# Swapping side chains on a minibinder for a Marseillevirus protein

The target is a DUF1553 domain-containing protein from an unclassified Marseillevirus, and the sequence used here may be just one domain of it. The site of interest is mostly helical, with a few adjoining loops.

Target sequence: MSVEFGSFNELSRCLRSKATSELSSNVIRAVAAKFANAKITSDAEATERLKEAFRQVSYVRNTNNLSNAEQDIVAGSLFECSKTQ

Starting binder, a 94-residue minibinder: SKKVRKQLRKIKKQAKKLVKIRKKNDDYEKQQKKADDEFDKLGDELDKLDDISSNSSLLDKLKDIMADFFVAFEIINNLDALQDPKDDLVDLID

Predicted starting complex, target first:
């Protein structure tokens, strides 16, 4: 099983259409940067990349981690914006 | 390669434009539209680098730097948060 993601602008636009009211534009851009043009071949790899993205967002914001709801929105939106193989 | 280094410099130049817009964000609504346009241009330059480079280690490092850069824009009262991703981008260009 693998998933692929499109270009940064394509992915950013798709993520904004799915999560505009729930996530800020800059968080969406950060997630898009982490996943743009990526080809991910396993669920474990996808989970690890998501955890890294969540840590980076929380670290730079100097706050607690993203809420569980925000994390679910990010993961769900990425899946909907991916190109499943 | 010389093409990759040239493209990285374009990415850096675009990121610097966004930092300047951030510093002038006293007139929020006028600057927001300009920032969105420049974010789109930055995305175009990032996508061009993915097209011309097969160096996955370089591309992964860039993606990490750009993720930090974008999140730093969330910190309205701390322009210093943008300094580290700017320095990392300069180091990557070598």
């Amino acid at each position: 099983m693998s998933v692929e993601f499109g270009s940064f602008n394509e992915l950013s636009r798709c993520l904004r259409s799915k999560a505009t009211s729930e996530l800020s534009s800059n968080v969406i851009r950060a997630v898009a940067a982490k996943f743009a043009n990526a080809k991910i071949t396993s669920d474990a790899e996808a989970t690890e990349r998501l955890k890294e993205a969540f840590r980076q967002v929380s670290y730079v914001r100097n706050t607690n981690n993203l809420s569980n709801a925000e994390q679910d929105i990010v993961a769900g939106s990425l899946f909907e914006c991916s190109k499943t193989q | 390669s010389k093409k990759v280094r040239k493209q990285l410099r374009k990415i850096k130049k675009q990121a610097k434009k966004l930092v300047k817009i951030r510093k002038k964000n006293d007139d929020y609504e006028k600057q927001q539209k300009k920032a969105d346009d420049e974010f789109d241009k930055l995305g175009d330059e990032l996508d061009k680098l993915d097209d011309i480079s097969s160096n996955s280690s370089l591309l992964d490092k860039l993606k990490d730097i750009m993720a930090d850069f974008f999140v730093a824009f969330e910190i309205i009262n701390n322009l210093d948060a943008l300094q580290d991703p700017k320095d990392d981008l300069v180091d990557l260009i070598d």

The target's site mixes nonpolar residues (Phe8, Ala30, Ala33, Val57, Val60) with polar ones (Asn9, Asn26, Asn37, Gln56) and charged ones (Arg29, Lys34, Arg49, Glu52, Arg61). All structures and effects on binding here are computational predictions, not measurements.

Each mutant carries swaps in the binder and is compared with the running best. At first this is the starting design, which has no reliable placement on the target.

## 1. Mutant F39W, D47E, F73S

Scoring F39W, D47E and F73S suggests poorer binding. Two side chains in the binder's helix 2 grow, while helix 3 loses an aromatic ring. Neither design docks convincingly, so contacts cannot explain the decline.

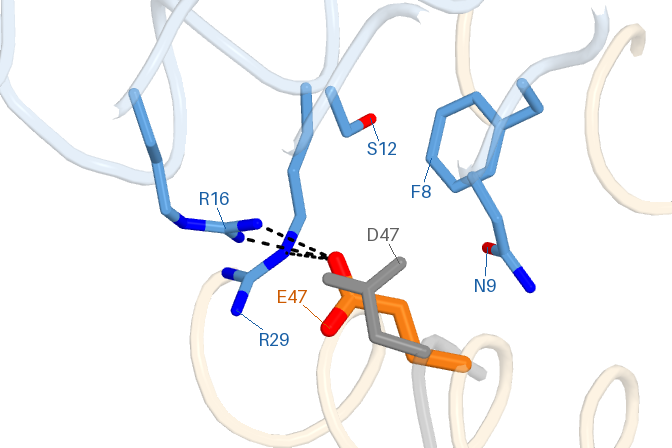
D47E near target Phe8, Asn9 and Arg29, with the old binder laid onto the new pose, the old side chain gray, the new one orange and target residues blue. Throughout, dashed lines are the polar contacts of just the one model drawn; the description keeps to bonds found in a majority of the models.

## 2. Mutant F39D, A67M

As a result of F39D and A67M, predicted affinity decreases. A charge replaces a ring in helix 2, and a long nonpolar chain replaces a methyl group in helix 3. Again there is no dependable pose to interpret.

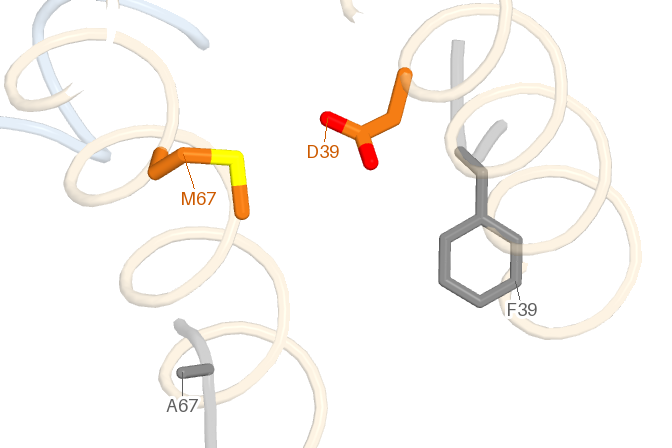
A67M and F39D, with the old binder laid onto the new pose and no target residue near enough to draw.

## 3. Mutant A72G, I75Y

With A72G and I75Y, the predicted interface is far better than that of the running best. The binder now settles into a defined position. Its Gly72, in helix 3, grazes target Val60, and its Tyr75, in the following loop, rests against target Arg61.

An aromatic ring makes a good partner for arginine's long, flat-ended side chain, and glycine may allow a closer approach. The two contributions cannot be separated, and both swaps enter the running best.

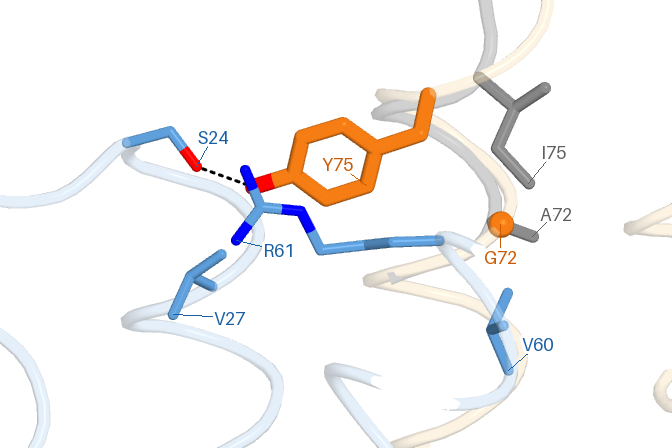
I75Y and A72G with target Val27, Val60 and Arg61.

## 4. Mutant D47F, K63F, A67N

D47F, K63F and A67N are predicted to weaken binding greatly, and the pose becomes uncertain. In the running best, binder Asp47 hydrogen-bonds to target Ser7 and the backbone of Phe8 and Asn9. Binder Lys63 bonds to the backbone of target Ala36, and binder Ala67 nestles against target Ala30 and Lys34.

Phenylalanine side chains cannot form those bonds, and asparagine may be too large or polar for alanine's place.

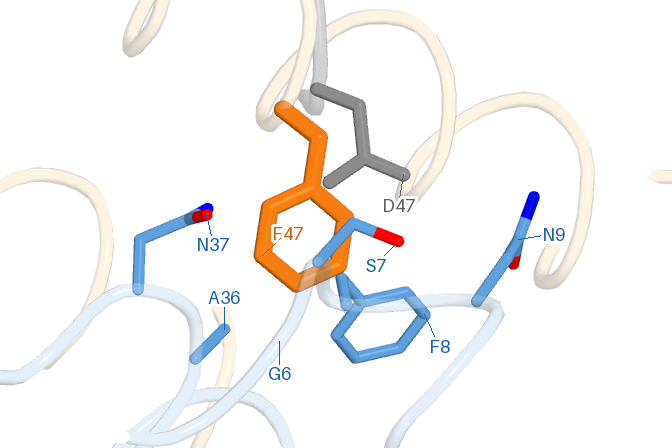
D47F laid onto the earlier pose, near target Ser7, Phe8 and Asn9.

## 5. Mutant F39Y, F70W, E74Y

Scoring F39Y, F70W and E74Y suggests much poorer binding, with no trustworthy pose. Beforehand, binder Phe39 leans on target Arg29, Phe70 covers the target's Phe8, Arg29, Ala30 and Ala33, and Glu74 hydrogen-bonds to target Ser24. All three replacements are bulkier, so crowding is a plausible cause.

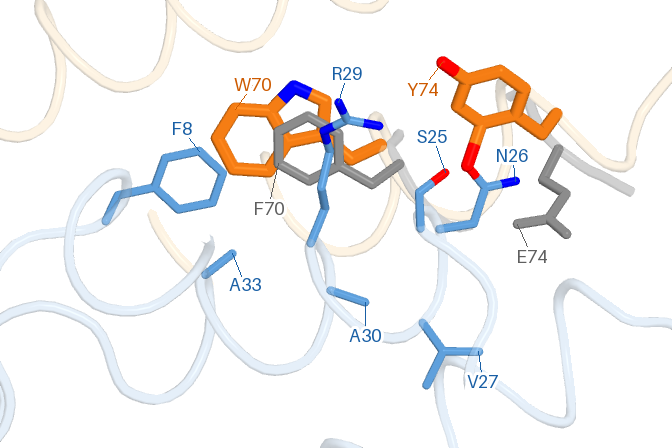
F70W and E74Y with target Phe8, Asn26, Arg29 and Ala30.

## 6. Mutant F70K, Y75I

As a result of F70K and Y75I, predicted affinity falls sharply and the binder loses its defined placement. Lysine brings a positive charge to a position facing a largely nonpolar target patch and Arg29. Isoleucine removes the ring that lay against target Arg61. Either could be costly.

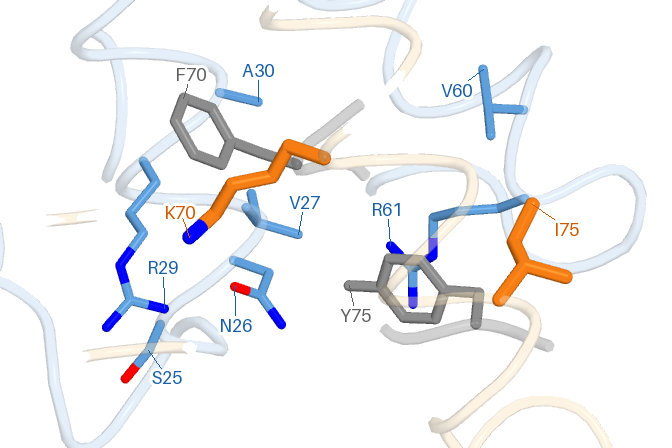
Y75I and F70K laid onto the earlier pose, near target Arg29, Ala30 and Arg61.

## 7. Mutant D47E, D60E

With D47E and D60E, the modelled interface is far worse than that of the running best. Binder position 60, previously without a stable partner, gains a salt bridge to target Arg49. Binder Glu47 keeps its bonds to target Ser7 and the Asn9 backbone but loses the one to the Phe8 backbone. Binder Asp50 also leaves target Asn37.

Aspartate's shorter reach may suit position 47 better. A new salt bridge does not guarantee a better design.

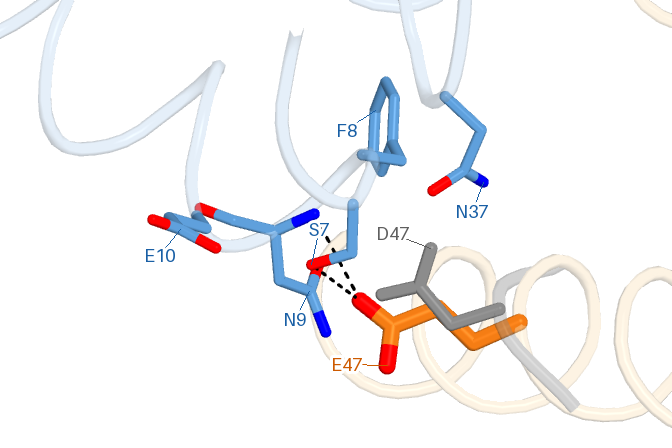
D47E with target Ser7, Phe8, Asn9 and Asn37.

## 8. Mutant F39L, G43A

F39L and G43A leave predicted binding about the same. In helix 2, Leu39 lies against target Arg29 as phenylalanine did, and Ala43 presses on target Phe8, which glycine only brushed. Binder Asp40 gains a salt bridge to target Arg29, and Asp47 a hydrogen bond to target Asn9. These extra contacts bring no clear benefit, and the running best stays.

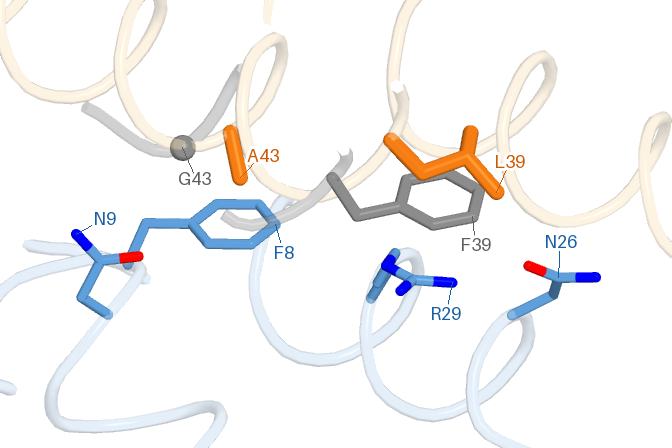
F39L and G43A with target Phe8, Asn9 and Arg29.

## 9. Mutant F39I, V71F

Scoring F39I and V71F suggests much poorer binding, and no reliable pose remains. Binder Val71 had fitted against target Val57 and Val60, where a phenyl ring may be too big. Isoleucine, which branches close to the backbone, may also meet target Arg29 less comfortably than Phe39 did.

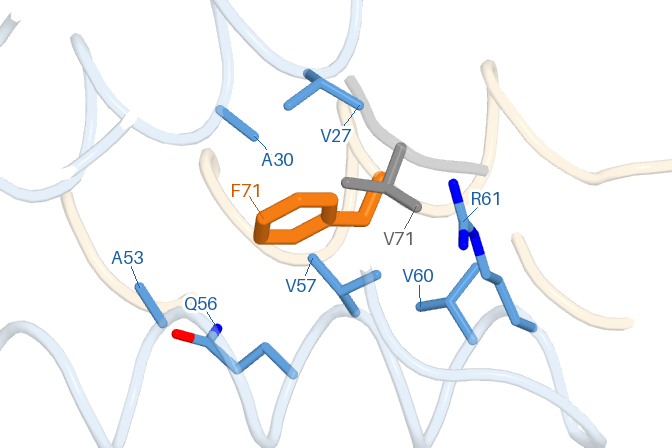
V71F with target Val27, Val57 and Val60.

## 10. Mutant L46I, D47N

As a result of L46I and D47N, predicted affinity drops steeply and the docking becomes ambiguous. Binder Leu46 had touched target Phe8, and Asp47 had bonded to the stretch from target Ser7 to Asn9. Both swaps look conservative, but one moves a branch point and the other removes a charge well suited to backbone NH groups.

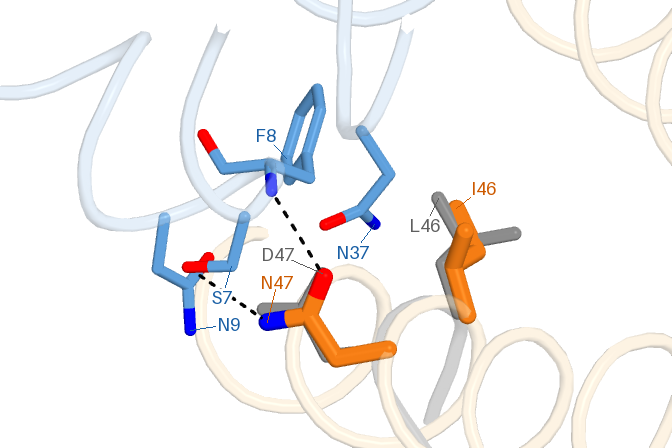
D47N and L46I with target Ser7, Phe8 and Asn9.

## 11. Mutant V71I, E74A

With V71I and E74A, the predicted interface is worse than that of the running best. Binder Ile71 keeps valine's contacts with target Val57 and Val60 and reaches Val27 and Ala30 too. Binder Ala74 still touches target Asn26 but cannot make glutamate's hydrogen bond to Ser24. The lost bond may outweigh the added packing, or isoleucine may fit too tightly.

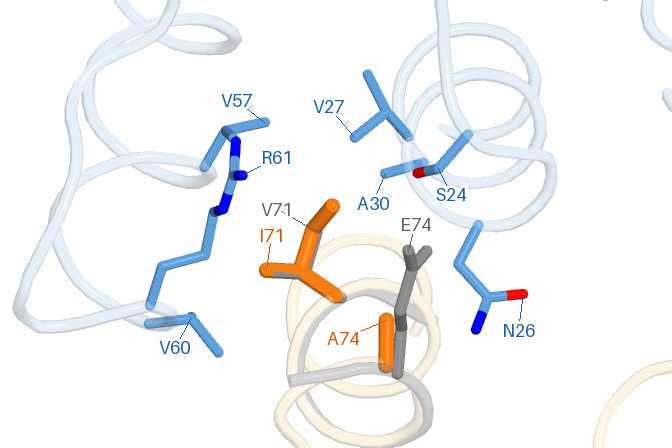
V71I and E74A with target Ser24, Asn26, Val57 and Val60.

## 12. Mutant D64H, F70I

D64H and F70I are predicted to strengthen binding. Binder position 64 gives up a salt bridge to target Lys34, but histidine both packs against and hydrogen-bonds to target Glu52 and Gln56. Binder Ile70 covers much the same patch as phenylalanine, trading target Ala33 for Asn26.

Elsewhere, binder Asp47 bonds to target Asn37 and Asp60 pairs with target Arg49, while Leu46 leaves target Phe8. Histidine's ability to pack and bond at once may help, though neither swap is tested alone. Both join the running best.

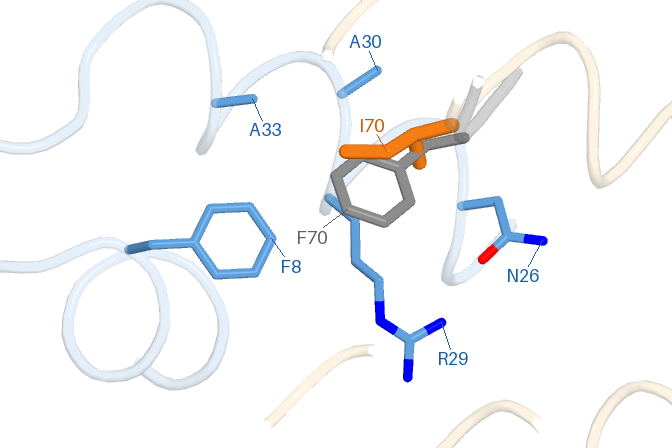
F70I with target Phe8, Asn26, Arg29, Ala30 and Ala33.

## 13. Mutant Y28R, V71I, E74K

Scoring Y28R, V71I and E74K suggests much poorer binding, without a credible pose. Binder Tyr28 had only skimmed target Asn26, whereas Glu74 lay against it and bonded to Ser24. Two new positive charges may be unwelcome on a surface that includes target Arg29. As in mutant 11, the effect of Ile71 is entangled with the loss of Glu74.

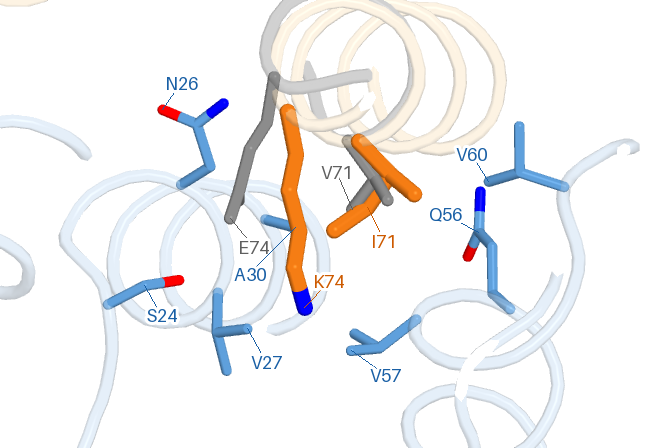
V71I and E74K with target Ser24, Asn26, Val57 and Val60.

## 14. Mutant Y28Q, G43V, H64N

As a result of Y28Q, G43V and H64N, predicted affinity decreases greatly and the pose is no longer dependable. Binder Tyr28 had only slight contact with target Asn26 to lose. Asparagine offers target Glu52 and Gln56 less surface than His64 did. Valine may crowd target Phe8 and Asn9 at position 43, where the smaller alanine was tolerated in mutant 8.

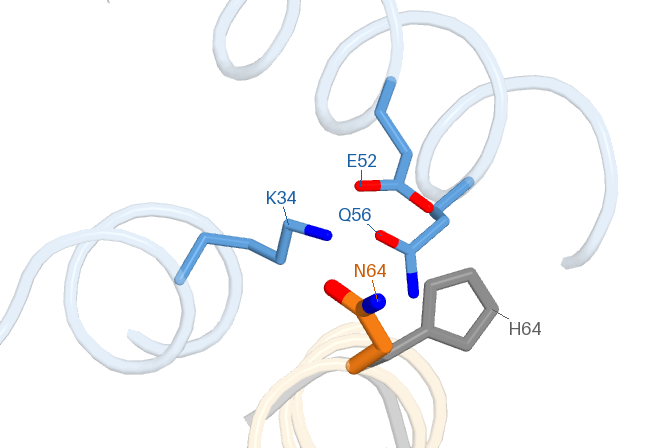
H64N laid onto the earlier pose, near target Lys34, Glu52 and Gln56.

## 15. Mutant I70F, G72A

With I70F and G72A, the modelled interface is far worse than that of the running best. Binder Phe70 regains target Ala33 in place of Asn26, and Ala72 grazes target Val60 just as glycine did. Binder Asp47 gains a bond to the target's Asn9 backbone, but binder Gln32, Asp47 and Asp60 lose their links to target Asn26, Asn37 and Arg49, respectively.

Phe70 was present in successful mutant 3, so suspicion falls on Ala72, although its contacts reveal no obvious fault.

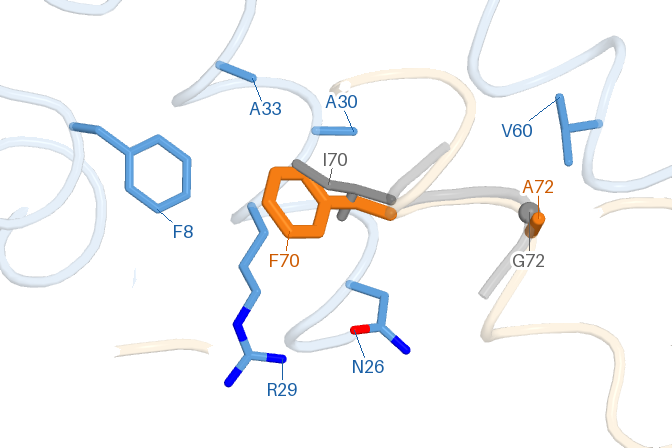
I70F and G72A with target Phe8, Arg29, Ala33 and Val60.

## 16. Mutant F39L, I70F, I76E

F39L, I70F and I76E are predicted to strengthen binding. Binder Leu39 keeps the contact with target Arg29, Phe70 again reaches target Ala33 instead of Asn26, and loop position 76 has no lasting target contact before or after.

Target Arg29 gains a salt bridge from binder Asp40 and a backbone hydrogen bond with Asp36, and binder Leu46 meets target Ala33. Binder Asp40 loses a backbone bond to target Asn9, while Lys63 and Ala67 leave target Lys34.

The Asp40 bridge also accompanied Leu39 in mutant 8, so the smaller side chain may make room for it. All three swaps are carried forward.

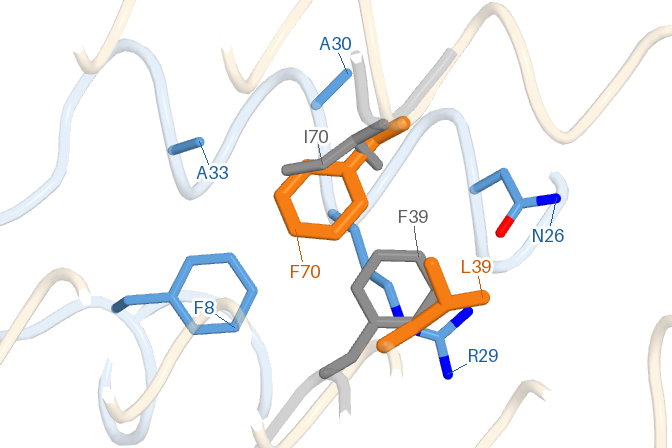
I70F and F39L with target Phe8, Arg29, Ala30 and Ala33.

## 17. Mutant L39F, D50E, Y75R

Scoring L39F, D50E and Y75R suggests much poorer binding. Binder Tyr75 had been hydrogen-bonding to the backbone of target Val60, Arg61 and Asn62. Arginine keeps only the Val60 bond and sets a like charge beside Arg61. Binder Glu50 touches target Asn37 but lacks aspartate's hydrogen bond.

Binder Phe39 still meets target Arg29, yet the Asp40 bridge and the Asp36 backbone bond disappear, consistent with leucine making room. Binder Leu46 shifts from target Ala33 to Phe8, and new bonds to target Ser7 and Asn9 do not compensate.

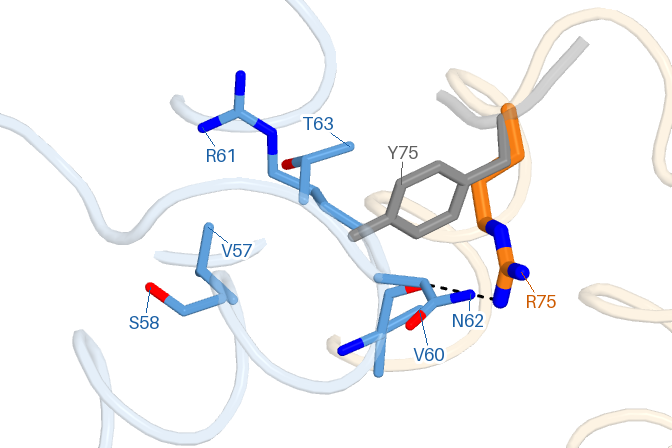
Y75R with target Val60, Arg61 and Asn62.

## 18. Mutant G43A, D50R

As a result of G43A and D50R, predicted affinity falls sharply, leaving no reliable pose. Binder Gly43 had lightly touched target Phe8, and Asp50 had hydrogen-bonded to target Asn37. Since mutant 8 tolerated Ala43, the long, oppositely charged Arg50 is the likelier cause.

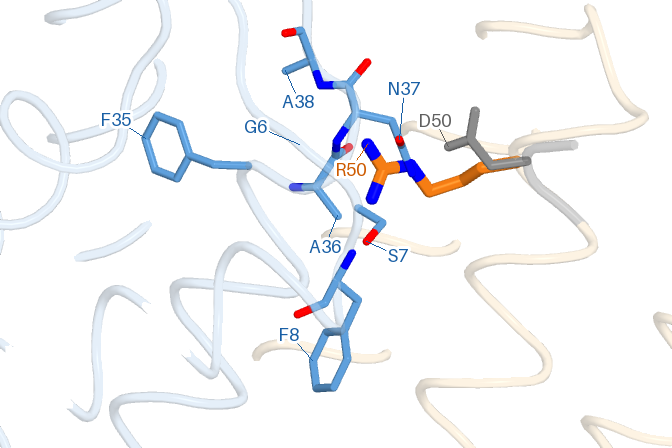
D50R laid onto the earlier pose, near target Ala36 and Asn37.

## 19. Mutant D40F, D60S

With D40F and D60S, the predicted interface is far worse than that of the running best. The binder's salt bridges to target Arg29 and Arg49 both vanish. Its Phe40 rests on target Asn9 instead, and Ser60 finds no stable partner. Binder Ala67 regains target Lys34, but Asp36, Leu46 and His64 each lose contact with the target. Uncharged side chains appear to be poor substitutes opposite these arginines.

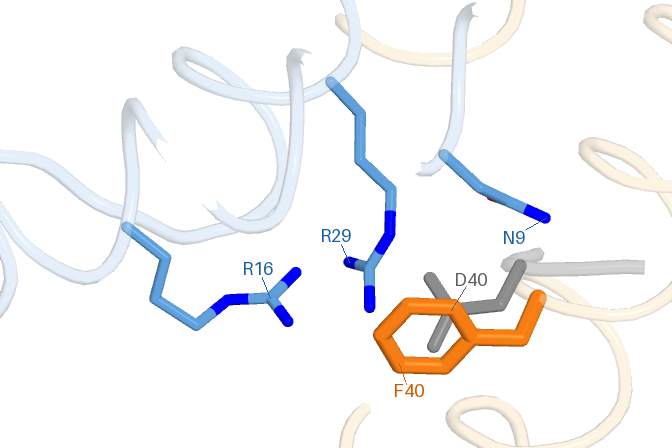
D40F with target Asn9, Arg16 and Arg29.

## The final design

The best design overall is mutant 16, which differs from the start by F39L, D64H, A72G, I75Y and I76E. It is predicted to bind far better than the start, with a confidently modelled interface.

Final sequence: SKKVRKQLRKIKKQAKKLVKIRKKNDDYEKQQKKADDELDKLGDELDKLDDISSNSSLLDKLKHIMADFFVGFEYENNLDALQDPKDDLVDLID

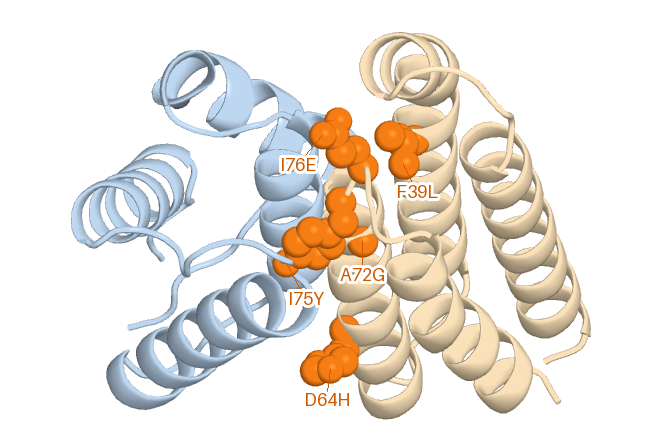
The final complex, with the target pale blue, the binder pale orange and side chains that differ from the start as orange spheres.

## What this target wants from a binder

The predictions favor a compact nonpolar center on helix 3. Binder Ala67 meets target Ala30, Phe70 covers target Phe8, Arg29, Ala30 and Ala33, and Val71 meets target Val57 and Val60. Isoleucine also serves at position 70. The largest predicted gain comes with Gly72 and Tyr75 together, and in the final model the tyrosine packs and bonds along target Val60 to Asn62.

Around this center, the models favor acidic side chains: binder Asp36 and Asp40 for target Arg29, Asp47 for the backbone of target Phe8 and Asn9, Asp50 for target Asn37, Asp60 for target Arg49, and Glu74 for target Ser24 and Asn26. Binder Leu39 suits the approach to target Arg29, and His64 suits target Glu52 and Gln56.

The predictions argue against larger rings at binder positions 70 and 71, positive charges at 50, 70, 74 and 75, and even conservative replacements of Asp47 or Gly72. Because every mutant combines swaps, these preferences for individual positions remain inferences.